Designing a minibinder against an FCP1 homology domain

An arginine on a loop, able to pair with acids at its tip and pack along its stem, was the most distinctive residue of this site on a eukaryotic FCP1 homology domain-containing protein. All structures and effects on binding below were computed predictions, presumably reasonable guesses, and none was measured.

Target sequence: MNPFPSPNKPTISRLHQNQNTSTWLLPPLTVADQTKKCLVLDLDETLVHSSFKVIPNPDFVVPVEIDNQFHNVYVLKRPGVDEFMRRMGEIYEIVVFTASLSKYADPVLDILDIHKVVTHRLFRESCFNHRGTYVKDLSQLGRDLESTMILDNSPASYIFHNANAVPVSTWFNDPHDTELTDLVAFLEDLTSVQDVTLVLDSTVEPISV

Starting binder, 70 residues: MRRFEDLSPEDQELIRRLREELEEVREEYPEEYPRMKKIYNYEIRLLESGEGTAEEVDGELYVKAIRRRR

Co-folded model of the target and the binder:
């Protein structure tokens, strides 16, 4: 669940975004990252689960200002997330791309990213918004799609780029979840693949089954 | 997967409206049609599968997935 839904009324007239005048969402690769593929990570229900309702024994709590009032957001970390981030940060350019607002996601990431591996953070304003469906348009990043993948629990997030998706289940609080841990070996193997879409296209399940 | 004729009359009407809107996109904004078709098809499949809800706000149809329980 997105704790900060925003009212959006996209119209057909907003479809005329001029790609020719847009700057890329990401700056050019640094020298240190020149050979790294881009791993785009969702935040909520992929790496963490957050709630405005009190959770007993949260992993951490962040204050978030809404309408000049601070509210506590209680955060649980998906099992294995720290080691997952450490390992992936060694071999990928890590980009967190969330449909949530920066006022929530920045403080969460400041605490979550203990290994300081997240190179870039993209928030709701960077998503393509069609009537409350937020799509993460990877073609806007400024990275080669053949070397870009997205780990996201919501198929809506990657509907423009299904062949780049590494689907992951929606996580709320299961302490026995092993999905992040189980993905490490697969993602390590992907670093040697010339075109990730040739591998990932066969792993995306059709929604209609 | 449910057949169209087996959907509720309300879901059938919502799908018809989405298809009409997509046709308008094809006619008026052909450069945007390929990516908008992906979004509209996703919304239609949510309604066809019973995994989506719809809300109308100011004449705009908002379709969202409802699979966030656990």

The binder initially met that arginine, target Arg131, with both helices and its second strand. Its second helix also covered a largely hydrophobic target patch around Phe128, His130, Ile159 and Phe160. Each round made substitutions in the template, the best binder so far, and was compared with it.

Round 1 combined p.Lys38Asp, p.Ile39Val, p.Tyr62Gln and p.Ile66Val. Binder Lys38 and Ile39 lay on the hydrophobic patch, Tyr62 lay against target Arg131, and Ile66 had no steady partner. The set was expected to lower affinity. In a shifted pose, Asp38 lost target Ile159 and a hydrogen bond to the Phe160 backbone, Val39 lost Phe128, and Gln62 stayed on Arg131. Thinner coverage of the patch may have contributed, though no substitution was isolated.

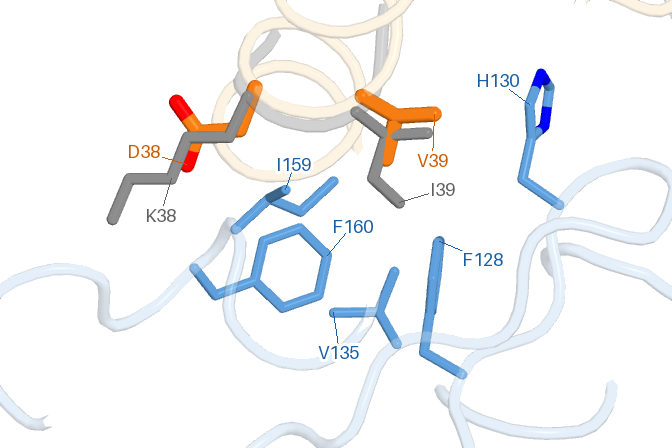
p.Ile39Val and p.Lys38Asp near target Phe128, Ile159 and Phe160, with old side chains gray, new ones orange and target residues blue. Here and below, any dashes link polar atoms that lie close in one sampled model; the text counts only contacts that most of the models share.

Round 2 paired p.Tyr40Gln with p.Glu60Trp. Binder Tyr40 packed against target His130, and Glu60 formed a salt bridge with Arg131. With both changed, binding was likely to be much poorer. No reliable pose emerged, plausibly because a ring contact and a charge pair were removed together.

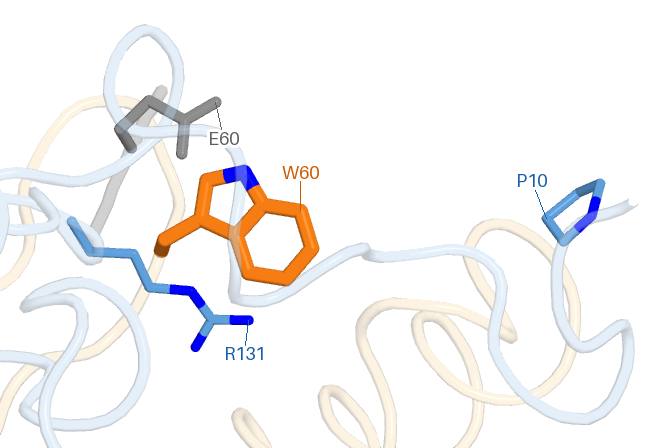
p.Glu60Trp beside target Pro10 and Arg131.

Round 3 made p.Tyr40Lys, p.Asp58Glu, p.Leu61Arg and p.Tyr62Arg. Binder Tyr40 touched target His130, Asp58 was free, and the Leu61 backbone and Tyr62 side chain met Arg131. The predicted association was strongly disfavored relative to the template. The binder could not be placed confidently, perhaps because the added positive charges repelled target Arg131.

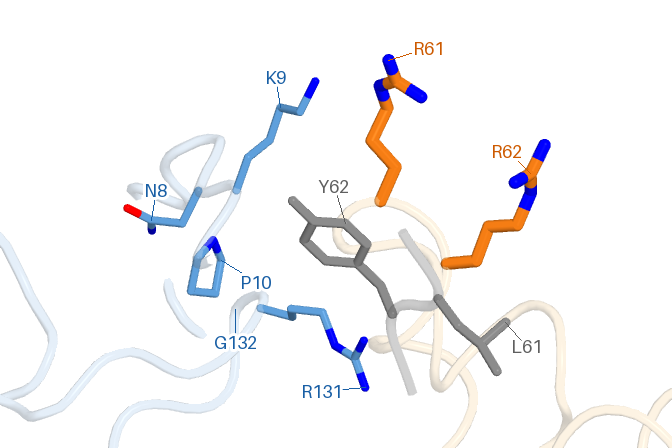
p.Tyr62Arg and p.Leu61Arg, overlaid on the template pose near target Arg131 and Gly132.

Round 4 introduced p.Arg35Gly and p.Arg67Met. Binder Arg35 bridged to target Asp137 and rested on Phe128 and Phe160, while loop residue Arg67 had no lasting contact. The pair made modelled binding much weaker, leaving the pose uncertain. Glycine was the likelier cause, since it offers neither charge nor packing and tends to destabilize helices.

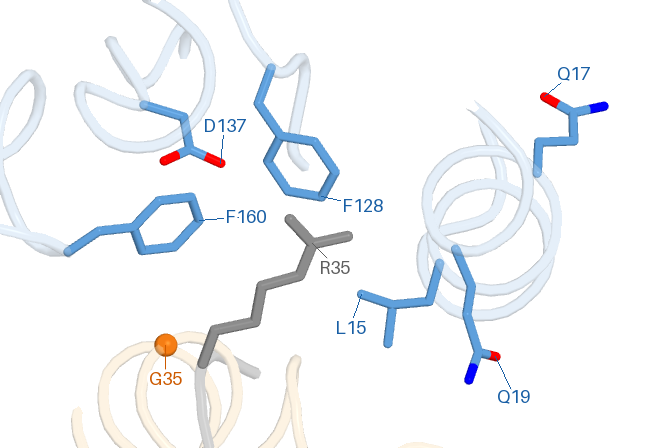
p.Arg35Gly near target Phe128, Asp137 and Phe160.

Round 5 tried p.Tyr62Phe, at the binder ring lying on target Arg131, and p.Arg67Pro, away from the interface. The computed reading was probably no real difference in affinity. The pose moved, but Phe62 still packed on Arg131, suggesting that the tyrosine hydroxyl was dispensable.

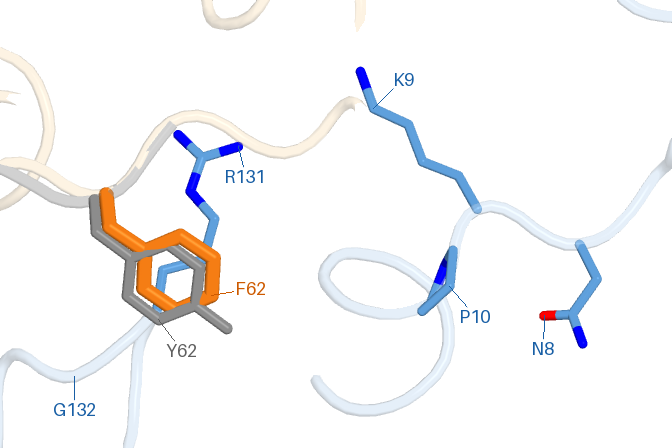
p.Tyr62Phe beside target Arg131 and Gly132.

Round 6 brought p.Ile39Phe and p.Tyr42Arg to the second helix. Binder Ile39 sat amid the hydrophobic patch, and Tyr42 covered target Ala156 and Ile159. These substitutions were expected to lower affinity sharply. No dependable complex was found. Phenylalanine may have crowded the patch, and arginine may have suited the nonpolar surface poorly.

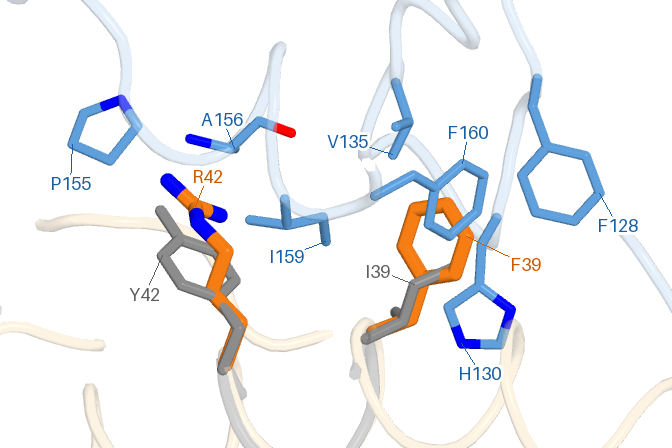
p.Ile39Phe and p.Tyr42Arg, overlaid on the template pose near target His130, Ala156 and Ile159.

Round 7 combined p.Glu21Tyr, p.Ile39Asn, p.Leu61Phe and p.Arg68Met. Binder Glu21 and the Leu61 backbone engaged target Arg131, Ile39 occupied the patch, and Arg68 grazed target Met1 and Phe172. Predicted binding was far poorer, with no settled pose. Losing a salt bridge or placing a polar amide among hydrophobic residues could each have contributed.

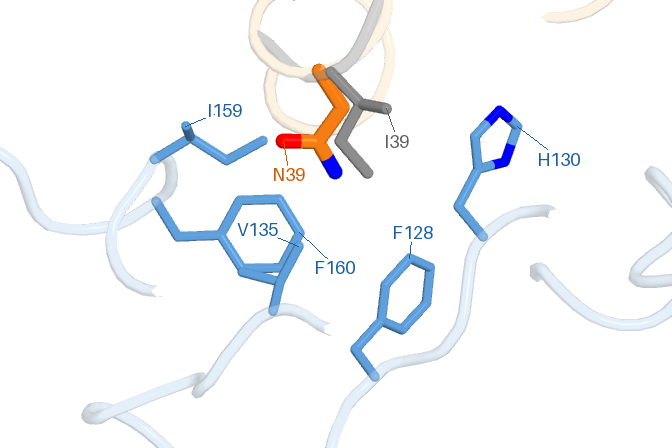
p.Ile39Asn, overlaid on the template pose near target Phe128, His130 and Phe160.

Round 8 made p.Glu60Tyr and p.Tyr62Leu, replacing the strand's acid and ring at target Arg131. For this binder, the modelled association was heavily disfavored, and its placement was unclear. As in round 2, an aromatic residue had displaced binder Glu60, which hinted that its charge mattered.

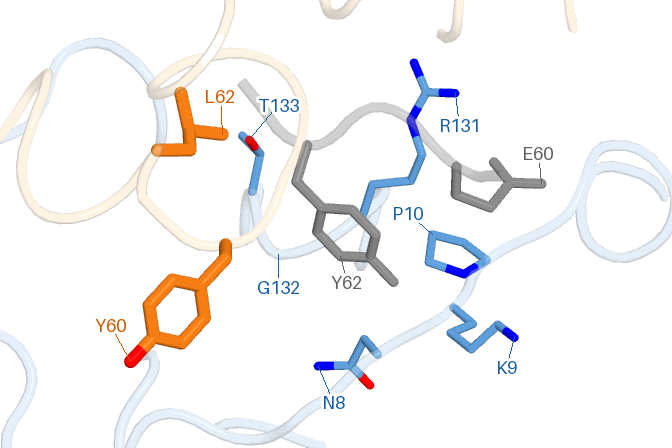
p.Glu60Tyr and p.Tyr62Leu, overlaid on the template pose near target Pro10 and Arg131.

Round 9 tested p.Met1Tyr and p.Tyr29Met. Binder Met1 had no regular partner, and loop residue Tyr29 leaned on target Ile12. The pair made predicted binding about the same. The pose shifted and neither new residue held a contact, so the Ile12 contact seemed expendable in this template.

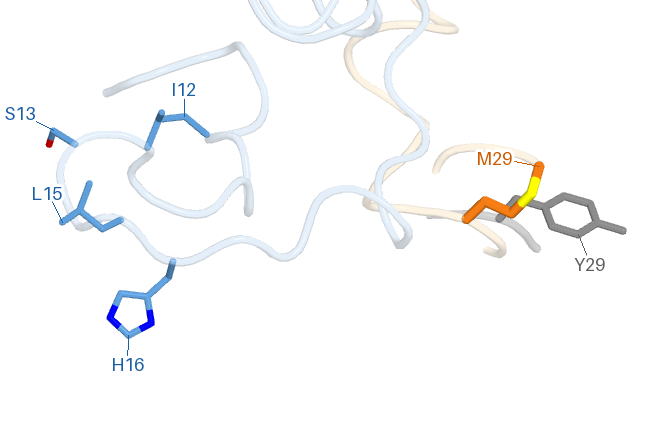
p.Tyr29Met near target Ile12 and Leu15.

Round 10 paired p.Glu27Arg with p.Ile39Val. Binder Glu27, on the first helix, made no steady contact, while Ile39 touched target Phe128, His130, Ile159 and Phe160. The prediction was probably a large gain in affinity, and this binder became the template. Val39 kept all but Phe128, and Arg27 stayed free. The binder shifted, bringing its Val25 and Glu32 onto target Phe4 and its Tyr29 from Ile12 to Pro3, while its Glu43 released Arg131. The smaller valine may have allowed a better seating, but it also appeared in round 1, so it could not take sole credit.

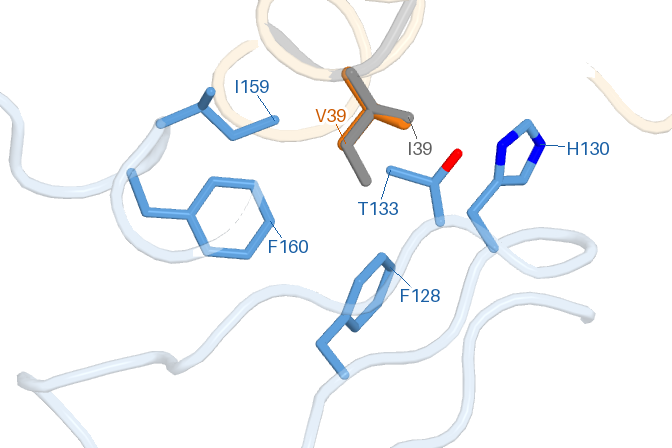
p.Ile39Val near target His130, Ile159 and Phe160, with the old binder overlaid on the new pose.

Round 11 introduced p.Val25Ile and p.Tyr62Gln, where the old binder residues touched target Phe4 and Arg131 respectively. This was expected to lower affinity greatly. Ile25 moved to target Pro10, and Gln62 packed on Arg131 and hydrogen-bonded to its backbone. The binder's contacts with target Pro3 and Phe4 disappeared, possibly outweighing the new bond.

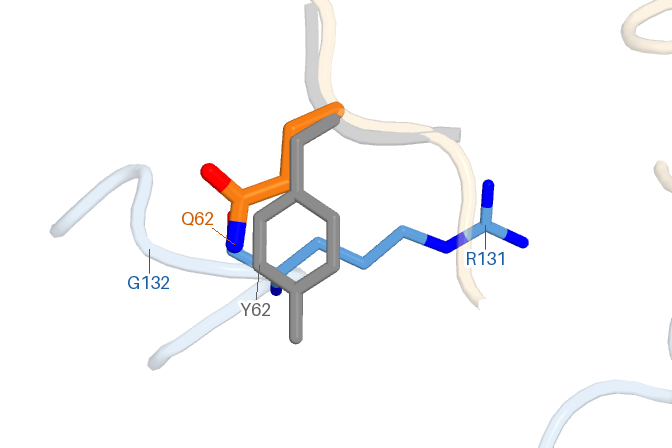
p.Tyr62Gln beside target Arg131 and Gly132, with the old binder overlaid on the new pose.

Round 12 changed the same positions, facing target Phe4 and Arg131, with p.Val25Ala and p.Tyr62Leu. Binding was likely to be much poorer in the model. Leu62 stayed on Arg131, but Ala25 held nothing. Binder Val39 and Tyr40 gained contacts as the pose moved, apparently too little to offset another loss of target Pro3 and Phe4.

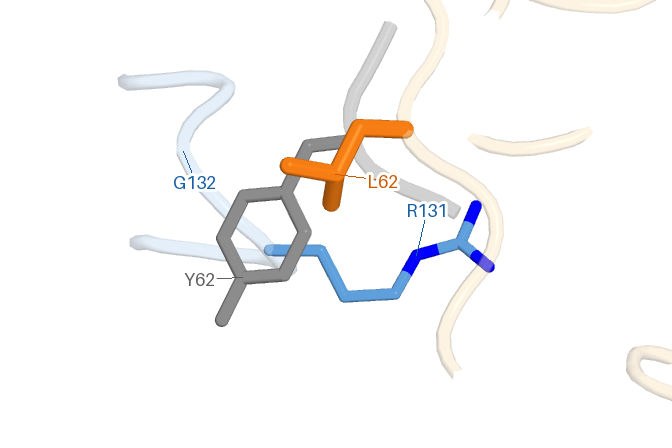
p.Tyr62Leu beside target Arg131 and Gly132.

Round 13 combined p.Val25Ile, p.Lys38Gln, p.Tyr40Phe and p.Leu61His. In the template, Val25 touched target Phe4, while Lys38, Tyr40 and Leu61 hydrogen-bonded to Phe160, His130 and Arg131 respectively. The computed association was strongly disfavored. Ile25 lost its partner, Gln38 bonded to the target Ile159 backbone instead, and His61 only brushed Phe4. Phe40 still packed on His130 but lacked the hydroxyl to bond with it. The cost may have been spread across these losses.

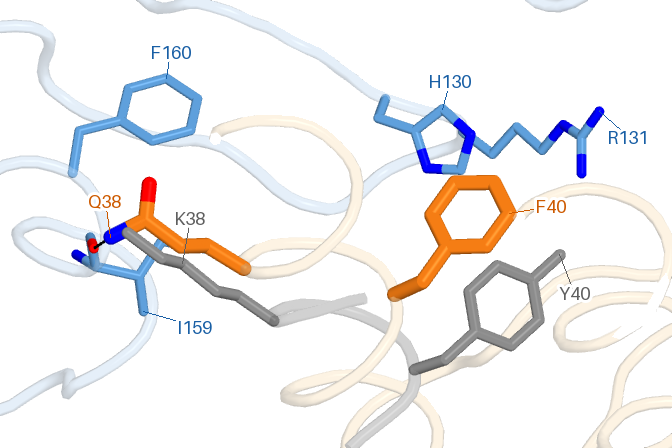
p.Lys38Gln and p.Tyr40Phe near target His130, Ile159 and Phe160.

Round 14 made p.Arg17Glu, p.Val25Ile, p.Arg45Glu and p.Tyr62Gln. Binder Arg17 and Arg45 had no steady partners, Val25 touched target Phe4, and Tyr62 lay on Arg131. The set made predicted binding stronger and was carried into the template. In a shifted pose, Glu17 formed a salt bridge with target Arg131, and binder Leu14 and Gln62 packed against it. Binder Ile25 and Tyr29 settled on target Ile12 as the Pro3 and Phe4 contacts were lost. Only the arginine-to-glutamate substitutions separated this binder from that of round 11, so together they accounted for the reversal. Glu17 seemed the likelier contributor, as Glu45 stayed free.

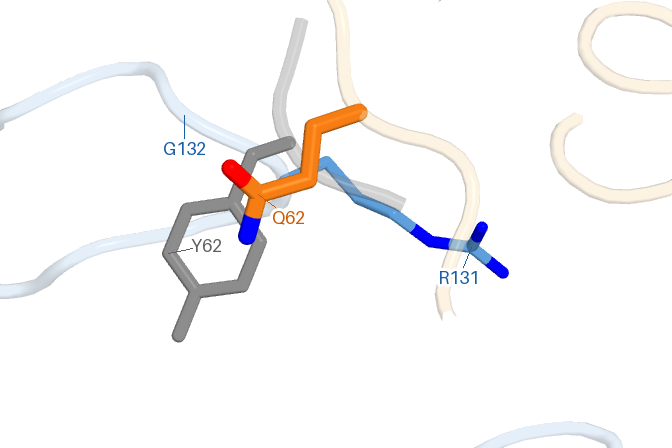
p.Tyr62Gln beside target Arg131 and Gly132, with the old binder overlaid on the new pose.

Round 15 tried p.Glu21Gln, p.Glu32Tyr, p.Tyr40Glu and p.Tyr42Leu. Binder Glu21 bridged to target Arg131, Glu32 was free, Tyr40 bonded to His130, and Tyr42 covered Thr133, Ala156 and Ile159. The modelled reading was probably a large loss in affinity. No credible pose remained, perhaps because a charge pair and both rings went at once.

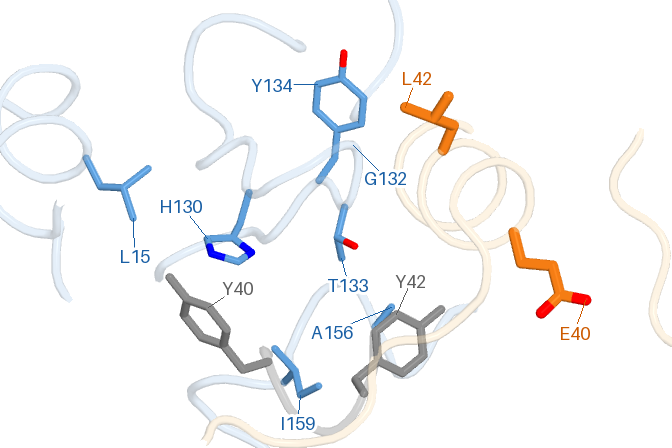
p.Tyr42Leu and p.Tyr40Glu, overlaid on the template pose near target His130, Thr133 and Ile159.

Round 16 paired p.Leu14Ile with p.Arg69Gln. Binder Leu14 packed on target Arg131, and Arg69 had no lasting contact. The pair was expected to lower affinity sharply. Neither new residue held the target, and the shifted binder lost its Glu17 salt bridge and some packing on the patch. Isoleucine's branching near the backbone may have fitted poorly, though the contacts did not fully explain so large a drop.

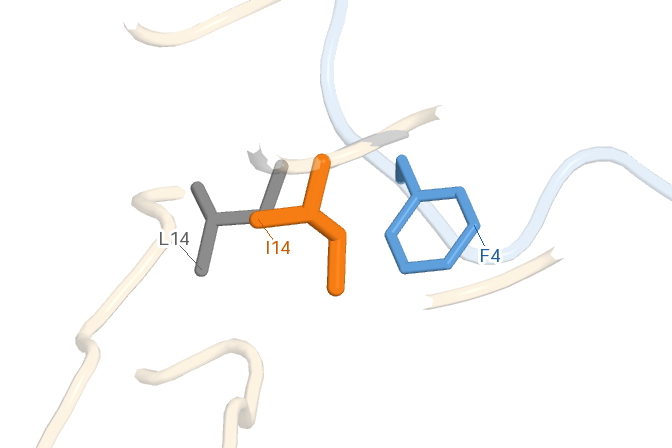
p.Leu14Ile near target Phe4, with the old binder overlaid on the new pose.

Round 17 combined p.Leu14Gly, p.Glu17Asp, p.Glu21Asp and p.Glu43Gln. Binder Leu14, Glu17 and Glu21 all met target Arg131, and Glu43 hydrogen-bonded to His130 and Thr133. Predicted binding was poorer. Gly14 and Asp17 lost Arg131, Asp21 kept its salt bridge, and Gln43 retained the hydrogen bonds while adding another to the His130 backbone. Reach therefore seemed more important at binder position 17 than at 21.

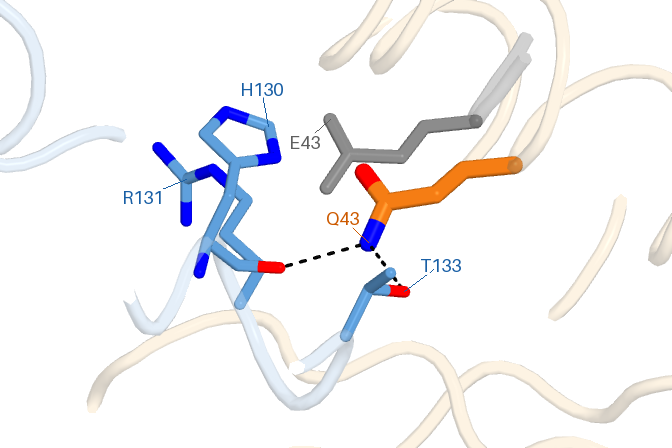
p.Glu43Gln near target His130, Arg131 and Thr133.

Round 18 made p.Lys38His, p.Glu43Lys, p.Glu60Asp and p.Leu61Trp. Binder Lys38 touched target Ile159, Glu43 bonded to His130 and Thr133, Glu60 bridged to Arg14 and Arg131, and the Leu61 backbone held Arg131. The predicted association was heavily disfavored, and no pose was trustworthy. Reversing one acid and shortening another near the arginines may have contributed, as may tryptophan's bulk.

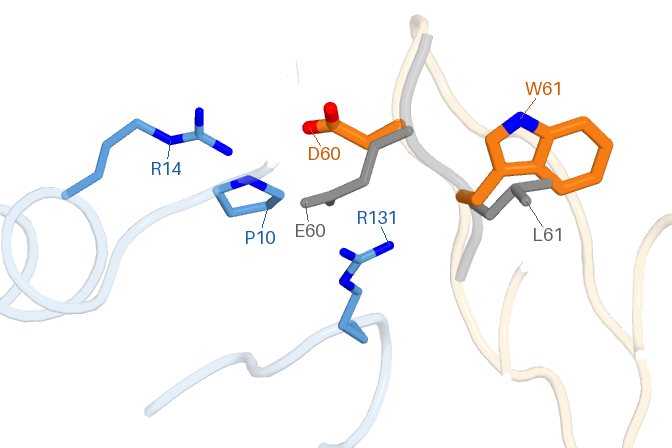
p.Glu60Asp and p.Leu61Trp, overlaid on the template pose near target Arg14 and Arg131.

The best binder overall came from round 14 and carried p.Arg17Glu, p.Val25Ile, p.Glu27Arg, p.Ile39Val, p.Arg45Glu and p.Tyr62Gln. It was predicted to bind far better than the start, with a confidently modelled interface.

Final binder: MRRFEDLSPEDQELIRELREELEEIRREYPEEYPRMKKVYNYEIELLESGEGTAEEVDGELQVKAIRRRR

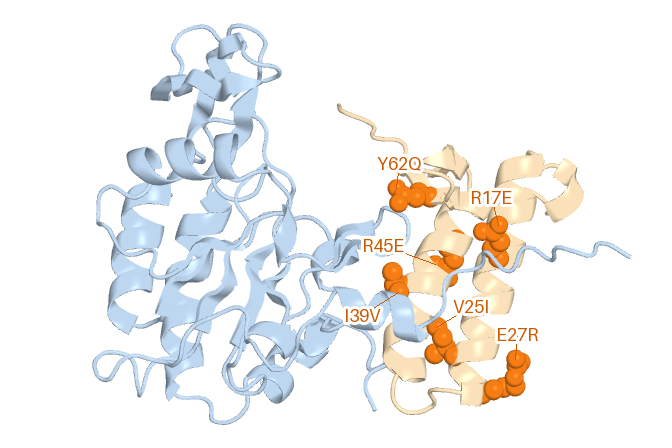
The final complex, with the target pale blue, the binder pale orange and side chains that differ from the start as orange spheres.

The predictions favored surrounding target Arg131 with glutamates at binder positions 17, 21 and 60, leucine packing from 14, and backbone hydrogen bonds from 61 and 63. Position 62 accepted phenylalanine or glutamine in suitable company. On the hydrophobic patch, they favored a compact nonpolar residue at binder position 39, flanked by Met36, Tyr42 and the long stem of Lys38. Binder Arg35 paired with target Asp137, Tyr40 and Glu43 offered hydrogen bonds to His130, and Ile25 and Tyr29 covered Ile12.

The predictions argued against positive charges near target Arg131, removing the acids around it, bulky or polar residues at binder position 39, glycine at 35, and replacing Leu14, Tyr40, Tyr42 or Leu61. Because substitutions always came in groups, these preferences remained inferences.